Engineer: The target is a thiamine-binding protein domain-containing protein from Verrucomicrobiota. What makes its surface hard to bind?

Analyst: The site mixes chemistries. Acidic side chains crowd it, a few basic ones sit among them, and a tryptophan and several prolines offer greasy contact. A binder has to match charge without giving up packing. Structures and outcomes here are all computed, so read every binding effect as a model's forecast, not a laboratory result.

Engineer: These are the sequences, numbered sequentially along each chain.
Target sequence: MEKTDPLISLQVSVYALDGNVREAVHCYLDALDASGLARDTGTMSTVVWGEADEVWDGLRKAYEAVAAKHKVVVNVGMSNIAPLPARASGQRE
Starting antibody, heavy and light variable domains: VH: DVQLQESGPSLVKPSQTLSLTCSVTGDSIDRYMWSWIRKFPGNRLEYMGFVANKDYNNYNPSLKSRISITRDTSKNQYYLDLNSVTTEDTATYYCANRSNGYWGQGTLVTVSA VL: DIVLTQSPATLSVTPGNSVSLSCRASQSVGDRLHWYQQKSHESPRLLIKYAKTLESGIPSRFSGSGSGTDFTLSINSVETEDFGMYFCQQKYGKRLTFGGGTKLEIK

Structure prediction before any mutation:
């Protein structure tokens, strides 16, 4: 059970409720990057994908990092369908 | 529940292409990222690369001119091709998912004239 | 590539004693450092994930610590079944890499 690690994709949006939107988003993205996760950040959301355990662990740590400093709502849509198009970064270089 | 098994030649001559197959049972290969790893005499492990879907793969740069990792979802198999081998390519080759939770038994490939 | 340097290369220990194995990364990998055990004639087995998290089914005498560039695997009260090779692996960079390994052997 814990040895299975199937592919997963998440679409994540972070909404700051304390007025510090840019700071909250930067904190969140920096924490995702510290976890080495592949991401494609658009205008309104970030798509994160990879092996499920790594993705969930990185998301949890990113939420914890931003929640320690900001009041936020984080929306997550998840899918087990194929990963993003090839132009998306795979892993942190 | 997921099982991996390597198959292919145990002896390859220098300058030939080393071709190995990993047969996966218990789940579809579409669900995971798949890798090849080798262990040299002297117990050093080398990560050779991975394949996810046709749009996503990555190879060890020391091998990138010689290596190809491909998959066939209809057979639930993925493959290693390593061109222009030398005796330095003698190793035990493992297939594994990228998370390294599932490993094959390993297959020793000797490169010798 | 991110180079992982393991030390010592060989560690001799009498069963019952405790040991620590070191892994140093050439650049920060955060907590994306994992530890594997490989016994003779077996495939590698995951022991510790994310530097510190014990994999299910692994004895509690194993533990991991560290972050960034310096990591340690500790084994409290080594048992005879623990002898073999130990490898660290990073999953931070685009390409995964392994350390050179530490051989744990009976003294």
């Amino acid at each position: 059970m814990e040895k299975t690690d199937p592919l997963i994709s998440l679409q994540v949006s972070v909404y700051a409720l304390d007025g510090n939107v840019r700071e909250a988003v930067h904190c969140y993205l920096d924490a995702l990057d510290a976890s080495g996760l592949a991401r494609d950040t658009g205008t309104m959301s970030t798509v994160v994908w990879g092996e499920a355990d790594e993705v969930w662990d990185g998301l949890r740590k990113a939420y914890e990092a931003v929640a320690a400093k900001h009041k936020v709502v984080v929306n997550v849509g998840m899918s087990n369908i194929a990963p993003l198009p090839a132009r998306a970064s795979g892993q942190r270089e | 529940d997921v099982q991996l098994q390597e198959s292919g030649p145990s002896l390859v001559k220098p300058s030939q292409t080393l071709s190995l197959t990993c047969s996966v049972t218990g789940d579809s290969i579409d669900r995971y990222m798949w890798s090849w790893i080798r262990k040299f005499p002297g117990n050093r492990l080398e990560y050779m690369g991975f394949v996810a879907n046709k749009d996503y793969n990555n190879y060890n740069p020391s091998l990138k001119s010689r290596i190809s990792i491909t998959r066939d979802t209809s057979k639930n198999q993925y493959y290693l091709d390593l061109n222009s081998v030398t005796t330095e390519d003698t190793a035990t080759y493992y297939c594994a998912n990228r998370s390294n939770g599932y490993w094959g038994q390993g297959t020793l490939v000797t490169v010798s004239a | 590539d991110i180079v992982l340097t393991q030390s010592p290369a060989t560690l001799s220990v009498t069963p019952g004693n405790s040991v620590s194995l070191s892994c140093r990364a050439s650049q920060s990998v955060g907590d994306r450092l994992h530890w594997y055990q490989q016994k003779s004639h077996e495939s590698p087995r995951l022991l510790i994930k994310y530097a510190k998290t014990l994999e299910s089914g692994i004895p509690s005498r194993f533990s991991g610590s560290g972050s960034g560039t310096d990591f340690t695997l500790s084994i409290n009260s080594v048992e005879t079944e623990d002898f073999g090779m130990y490898f660290c692996q990073q999953k931070y960079g685009k390409r995964l890499t392994f350390g050179g390994g530490t051989k744990l052997e009976i003294k």
The starting antibody is the first baseline. Take heavy D55E and N58G in CDR-H2 with heavy G101K and Y102R in CDR-H3. Does this set impair binding?

Analyst: No, it is predicted to improve binding. Heavy 55 and 58 have no steady target contact before or after. G101 has none either, but K101 forms a salt bridge with target E2. Y102 rests against target K3 and T4, while R102 keeps T4 and hydrogen-bonds to the backbone of E2. Added positive charge probably suits this acidic area, but the four changes arrive together, so none earns the credit alone. All four enter the new baseline.

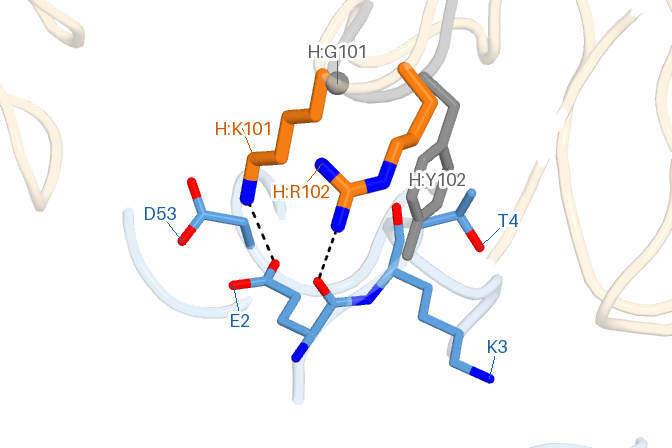
Heavy Y102R and G101K in close-up, with old side chains gray, new ones orange, and target E2, K3, T4 and D53 blue. Throughout, dashed lines are the polar contacts of just the one model drawn; some don't hold up in repeat predictions, and the text doesn't count them.

Engineer: Next, heavy Y32W in CDR-H1, light G30L in CDR-L1, and light K94H and R95N in CDR-L3. How would you describe the impact on binding?

Analyst: Strongly negative, by prediction. In the baseline, heavy Y32 lies against target T4, D5 and P6, light K94 touches Q91 and E93, and light R95 forms a salt bridge with E93. Light G30 only grazes A34. The model cannot place this design reliably, so its new contacts are unknown. Tryptophan may simply be too large for the space tyrosine fills. The baseline stands.

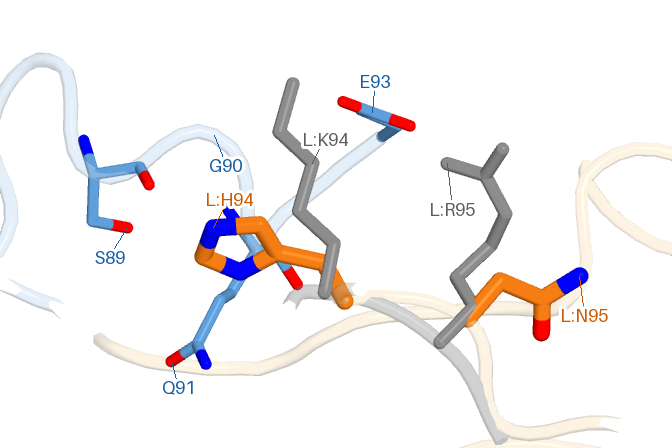
Light K94H and R95N, laid onto the earlier design's pose, near target S89, G90, Q91 and E93.

Engineer: Now heavy G58H, heavy K101G, heavy R102Y and light R32N, the last in CDR-L1. True or false: this design binds less tightly than the baseline does?

Analyst: True, it is predicted to bind less tightly. Heavy K101 and R102 both engage target E2, and heavy G58 touches nothing steadily. Light R32 hydrogen-bonds to the side chain and backbone of target S35 and forms a salt bridge with D57, despite having K61 nearby. The new placement is again unreliable. Losing three positive side chains beside acidic residues is a plausible cause, though the changes are not separated. The baseline is unchanged.

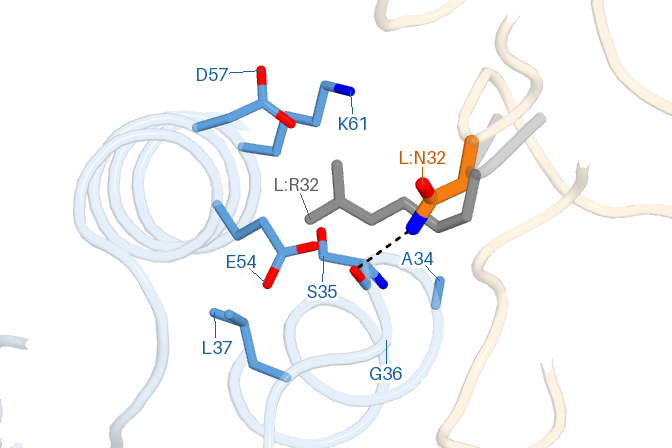
Light R32N, with target A34, S35, G36, L37, E54, D57 and K61.

Engineer: Consider heavy N53H in CDR-H2, heavy R98Y in CDR-H3, light R32N and light R95M. Does the combination impair binding?

Analyst: Yes, predicted binding is badly impaired. Heavy R98 forms salt bridges with target E51 and E54, light R32 has the S35 and D57 contacts just described, and light R95 pairs with E93. Heavy N53 only brushes P83 and L84. No trustworthy new pose emerges. Tyrosine at heavy 98 and asparagine at light 32 cannot form those salt bridges, which may account for part of the loss. The baseline stays.

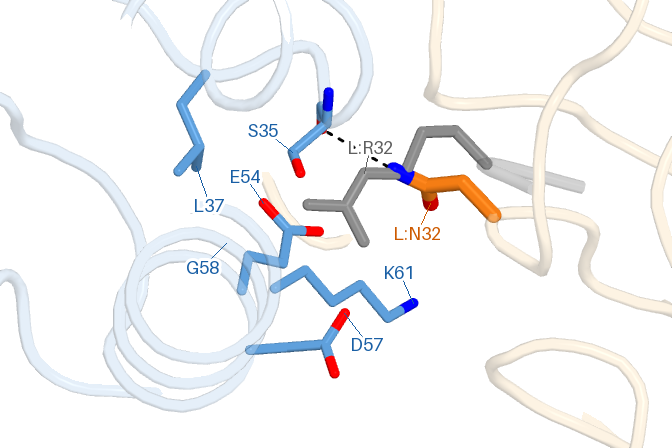
Light R32N, with target S35, L37, E54, D57, G58 and K61.

Engineer: A single change now: light E55I in CDR-L2. What is its impact on binding?

Analyst: Positive, most likely, according to the model. Light E55 has no steady target contact, whereas I55 rests against target E2. Taking a negative charge away from an acidic neighbor probably helps. Elsewhere, heavy D1 gains hydrogen bonds to T4 and heavy S99 gains one to E51, while light K91 loses its salt bridge with E51. Because this change is alone, the predicted gain belongs to it. I55 joins the baseline.

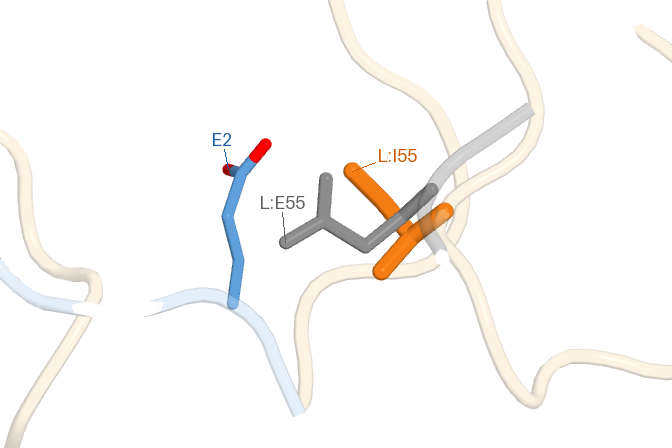
Light E55I beside target E2.

Engineer: Light R95I, at the CDR-L3 position that paired with E93 earlier. True or false: it binds less tightly than the baseline?

Analyst: False; predicted binding is roughly equal. In the current baseline R95 no longer holds that salt bridge and only skims target E93, and I95 does the same. With so little contact at stake, a neutral result is unsurprising. The change is not carried forward.

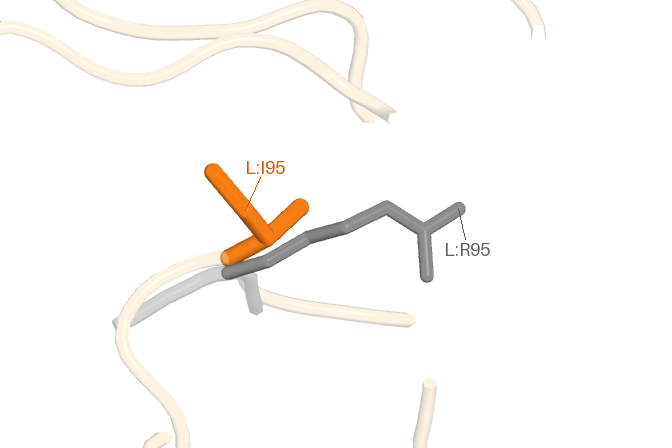
Light R95I, with no target residue close enough to be drawn.

Engineer: Four light-chain changes: R32H in CDR-L1, K49R in the framework, and Y50H and I55P in CDR-L2. Do they impair binding?

Analyst: Yes, binding is predicted to be impaired. H32 still touches target S35 and adds K61, but loses R32's hydrogen bonds and its salt bridge with D57. R49 keeps K49's salt bridge with E2 but not the one with D53. Y50 hydrogen-bonds to D53 and contacts D53 and D57; H50 retains only D57. P55 still rests against E2, as I55 does. The lost polar links to the acidic residues are the likeliest reason, with no way to rank the four. The baseline holds.

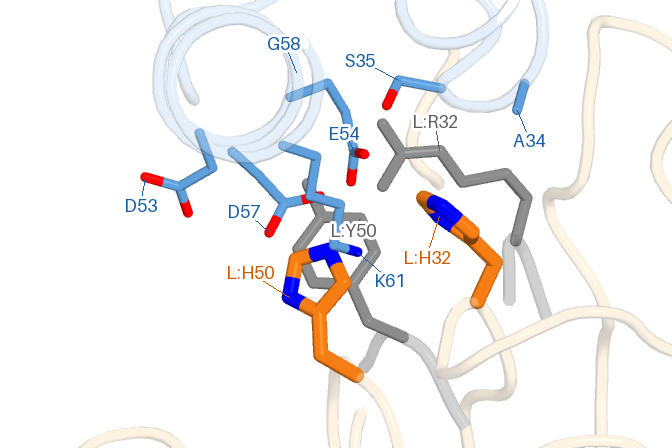
Light R32H and Y50H, with target A34, S35, D53, E54, D57, G58 and K61.

Engineer: Next come heavy Y32F in CDR-H1, heavy N100L in CDR-H3, and light Y92I and R95I in CDR-L3. How would you describe their impact?

Analyst: Positive, most likely, in the model's ranking. F32 keeps all of Y32's contacts with target T4, D5 and P6, so that hydroxyl looks dispensable here. Heavy 100 has no steady contact either way. Light I92 keeps only R92 from a wider set that included A34, S35 and G36, and I95 now sits against E93. Heavy R98 also loses its salt bridges with E51 and E54, while light K91 gains one with E54. The contacts do not clearly explain the improvement or assign it to one change. All four enter the baseline.

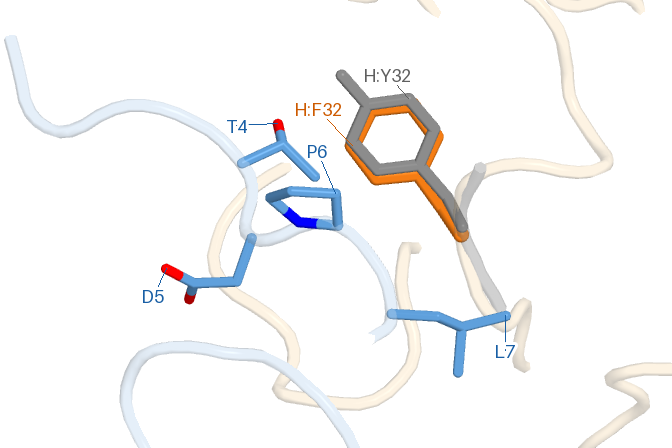
Heavy Y32F, with target T4, D5, P6 and L7.

Engineer: Against that baseline, heavy E55D, heavy R102Y, light R32N and light K94Q. True or false: this design binds less tightly?

Analyst: True, and by a wide margin in the prediction. Heavy E55 sits against target A86, but D55 only skims A88 and Q91. Heavy R102 touches M1, while Y102 moves to T4. Light N32 loses the bonds to S35 and the salt bridge with D57. Light K94 contacts Q91 and E93, and Q94 contacts nothing steadily. The whole pose shifts, so the loss cannot be pinned on one residue, though two positive charges near acidic residues are gone from the light chain. The baseline is kept.

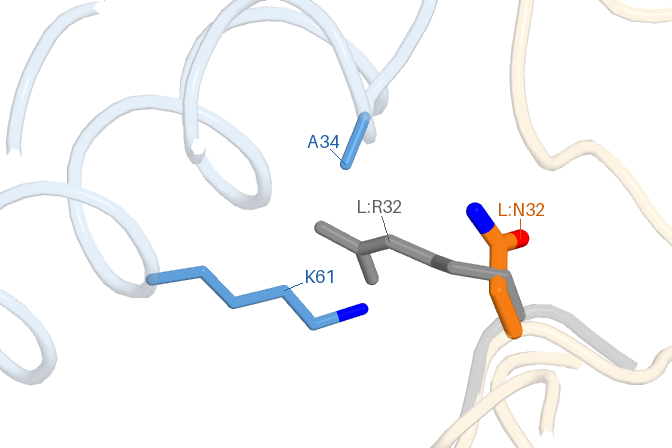
Light R32N, with the old binder laid onto the new pose, near target A34 and K61.

Engineer: Heavy N53Y alone, in CDR-H2. Does it impair binding?

Analyst: Yes, predicted binding is impaired. N53 just grazes target L84, and Y53 gains contact with P83. Meanwhile, heavy Y56 loses its hydrogen bond to Q91, light Y50 loses one to the backbone of E54, and light I92 leaves R92. The bulkier side chain probably disturbs its surroundings more than its new contact repays. N53 stays.

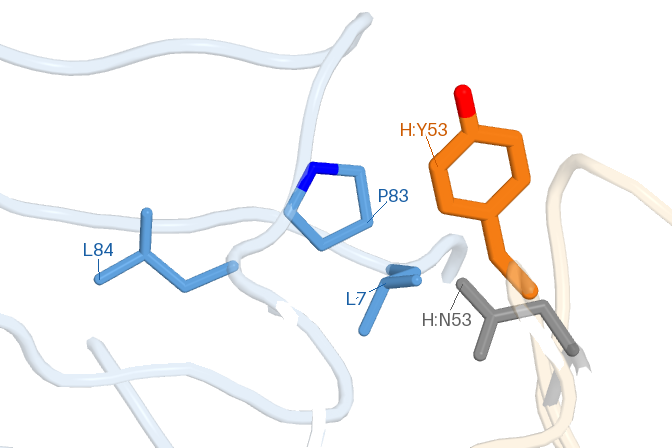
Heavy N53Y, with target L7, P83 and L84.

Engineer: Heavy K101G alone, in CDR-H3. What is the impact?

Analyst: Strongly negative, most likely. K101 now forms salt bridges with target E2, D5 and D53, and G101 has no steady contact. Removing one positive charge from among three negative ones is a straightforward explanation for the large predicted loss. K101 remains in the baseline.

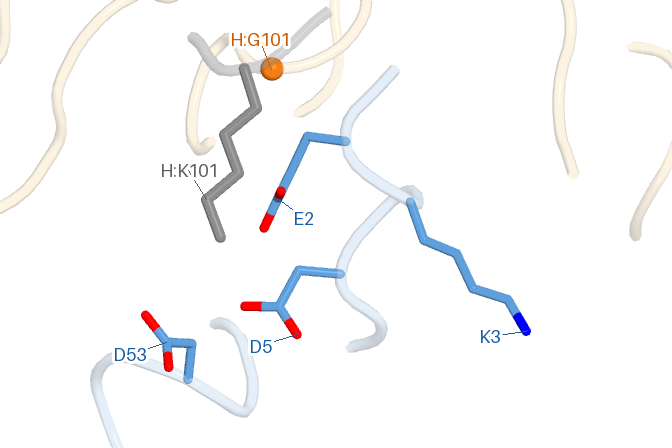
Heavy K101G, with target E2, K3, D5 and D53.

Engineer: Then heavy F32N, heavy Y56F, light S28R in CDR-L1 and light Y50R. True or false: this set binds less tightly than the baseline?

Analyst: True, much less tightly by prediction. N32 hydrogen-bonds to the backbone of target D5 but gives up F32's contacts with T4, D5 and P6. F56 still touches W49 but loses the hydrogen bond to Q91. Light R28 has no steady contact. Light R50 forms salt bridges with D53, E54 and D57, yet sits near the like-charged K61. Those new salt bridges evidently do not rescue the set, perhaps because aromatic contact is lost at heavy 32. The baseline stands.

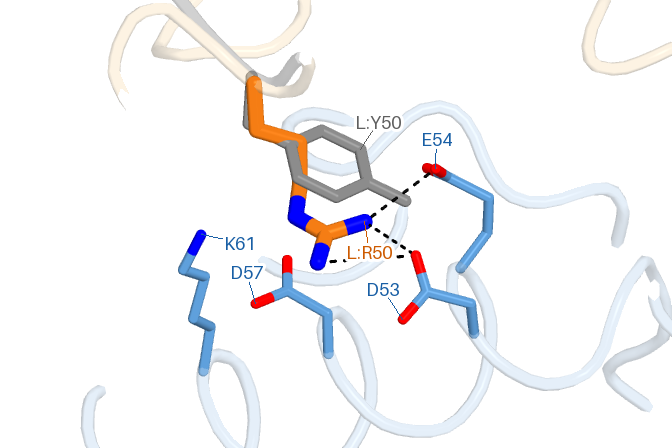
Light Y50R, with target D53, E54, D57 and K61.

Engineer: Light Q27E alone, in CDR-L1. Does it impair binding?

Analyst: No; binding is predicted to be left intact. Q27 only brushes target R92, while E27 forms a salt bridge with it. Light Y50 loses its hydrogen bond to the backbone of E54, which may offset the gain. The change is not adopted.

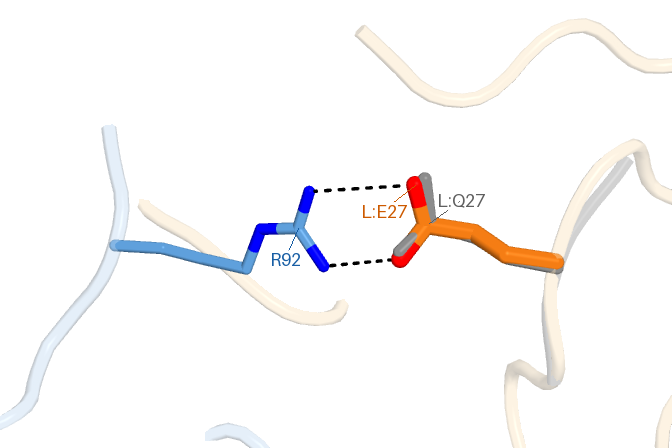
Light Q27E beside target R92.

Engineer: Heavy F32H with light I92Y, G93D and K94A, all three in CDR-L3. How would you describe the impact?

Analyst: Strongly negative, most likely, on the model's evidence. H32 keeps only target P6 of F32's three contacts. Y92 loses R92 and merely grazes A34. D93 has no steady contact, and A94 loses K94's contacts with Q91 and E93. The pose shifts too. Replacing phenylalanine with a smaller, more polar ring may contribute, but the changes are not separated. The baseline is unchanged.

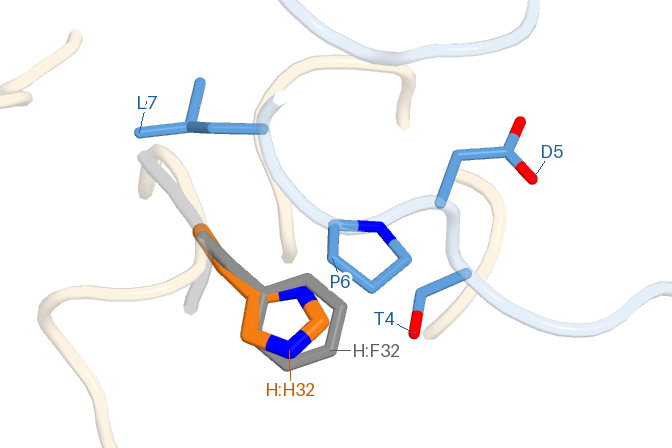
Heavy F32H, with target T4, D5, P6 and L7.

Engineer: Heavy R31T alone, in CDR-H1. True or false: it binds less tightly?

Analyst: True, it is predicted to bind less tightly. The backbone hydrogen bond with target L7 survives, and T31 even gains contact with P6. Heavy D1 loses its contact with K3, but that hardly accounts for the drop, so the cause stays open. R31 is retained.

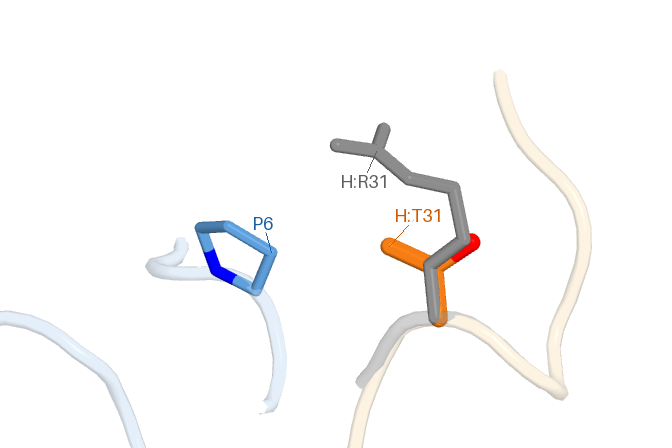
Heavy R31T beside target P6.

Engineer: Heavy Y56W alone, in CDR-H2. Does the larger aromatic impair binding?

Analyst: Yes, predicted binding is impaired. Y56 lies against target W49 and L84 and hydrogen-bonds to Q91. W56 keeps only W49. The lost hydrogen bond is a likely contributor, so aromatic character alone seems insufficient. Y56 stays.

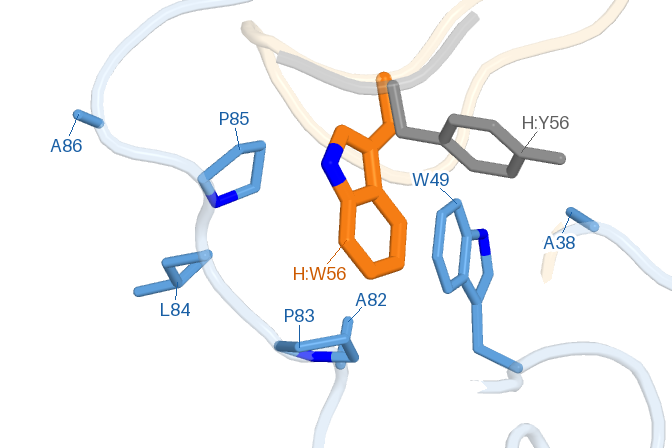
Heavy Y56W, with target A38, W49, A82, P83, L84, P85 and A86.

Engineer: Four heavy-chain changes: F32G, N53Q, Y56R and S99G, the last in CDR-H3. What is their impact?

Analyst: Strongly negative, most likely, as modelled. G32 only skims target D5 and L7. Q53 gains hydrogen bonds to the backbone of N80 and A82, and R56 gains one to the backbone of P83 while still touching W49. G99 keeps the backbone hydrogen bond to E51 but loses the side-chain one. The pose shifts, and heavy D1 loses K3 and T4. New polar contacts do not make up for the rest, and losing the aromatic ring at 32 may be part of why. The baseline holds.

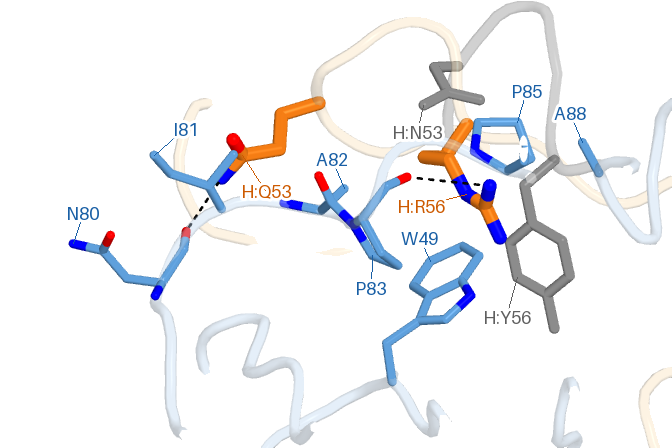
Heavy Y56R and N53Q, with target W49, N80, I81, A82, P83, P85 and A88.

Engineer: Light D31N alone, in CDR-L1. True or false: it binds less tightly than the baseline?

Analyst: True, it is predicted to bind less tightly. D31 forms a salt bridge with target K61 although the like-charged D57 is close. N31 hydrogen-bonds to D57 and still touches K61, but the salt bridge is gone. The charge pairing with K61 probably matters more than relief from D57. D31 is kept.

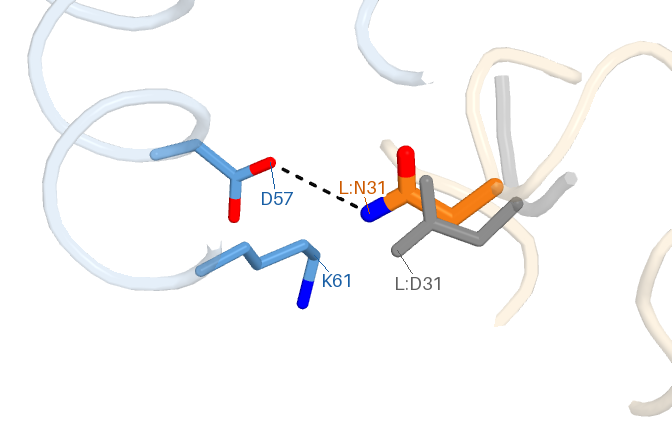
Light D31N, with target D57 and K61.

Engineer: Which design ends up best?

Analyst: The baseline set by heavy Y32F and N100L with light Y92I and R95I. It also carries heavy D55E, N58G, G101K and Y102R, and light E55I. It ranks far better than the starting antibody, with moderate confidence in its predicted interface.
Final design: VH: DVQLQESGPSLVKPSQTLSLTCSVTGDSIDRFMWSWIRKFPGNRLEYMGFVANKEYNGYNPSLKSRISITRDTSKNQYYLDLNSVTTEDTATYYCANRSLKRWGQGTLVTVSA VL: DIVLTQSPATLSVTPGNSVSLSCRASQSVGDRLHWYQQKSHESPRLLIKYAKTLISGIPSRFSGSGSGTDFTLSINSVETEDFGMYFCQQKIGKILTFGGGTKLEIK

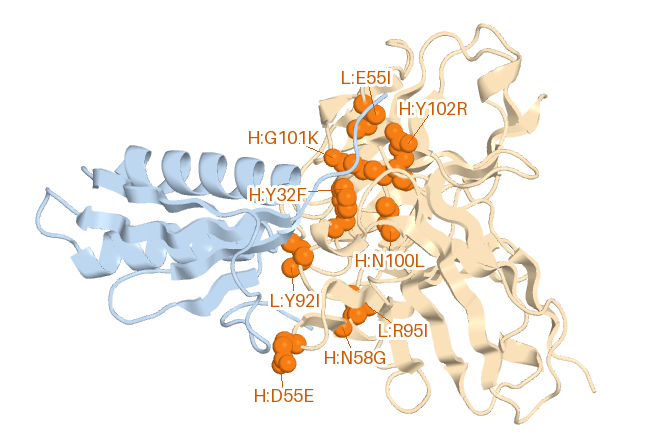
The whole final complex, target pale blue and binder pale orange, with side chains that differ from the start as orange spheres.

Engineer: So what does this target want from a binder?

Analyst: The predictions favor positive charge where the target is acidic. Heavy K101, among E2, D5 and D53, has the clearest support, since removing it alone costs a great deal. Light R32, facing S35 and D57, and light K94, near E93, look useful too, but their replacements appear only within losing groups. Charge must also match locally: light D31 suits K61, while light 55 favors isoleucine over glutamate beside E2.

Heavy 32 favors phenylalanine or tyrosine against T4, D5 and P6; tryptophan, asparagine, histidine and glycine all appear in losing sets, never alone. Heavy 56 favors tyrosine, which pairs ring contact at W49 with a hydrogen bond to Q91. Keep heavy N53 rather than tyrosine, and heavy R31 rather than threonine, though the reason for the latter is unclear. Light Y50 is better left in place, on less certain evidence.

Light 27 accepts glutamate and light 95 accepts isoleucine with little predicted effect. Avoid stripping positive charge from the acidic patch, and avoid trading well-placed aromatic contact for new polar bonds. An extra salt bridge or hydrogen bond does not by itself predict a better binder here.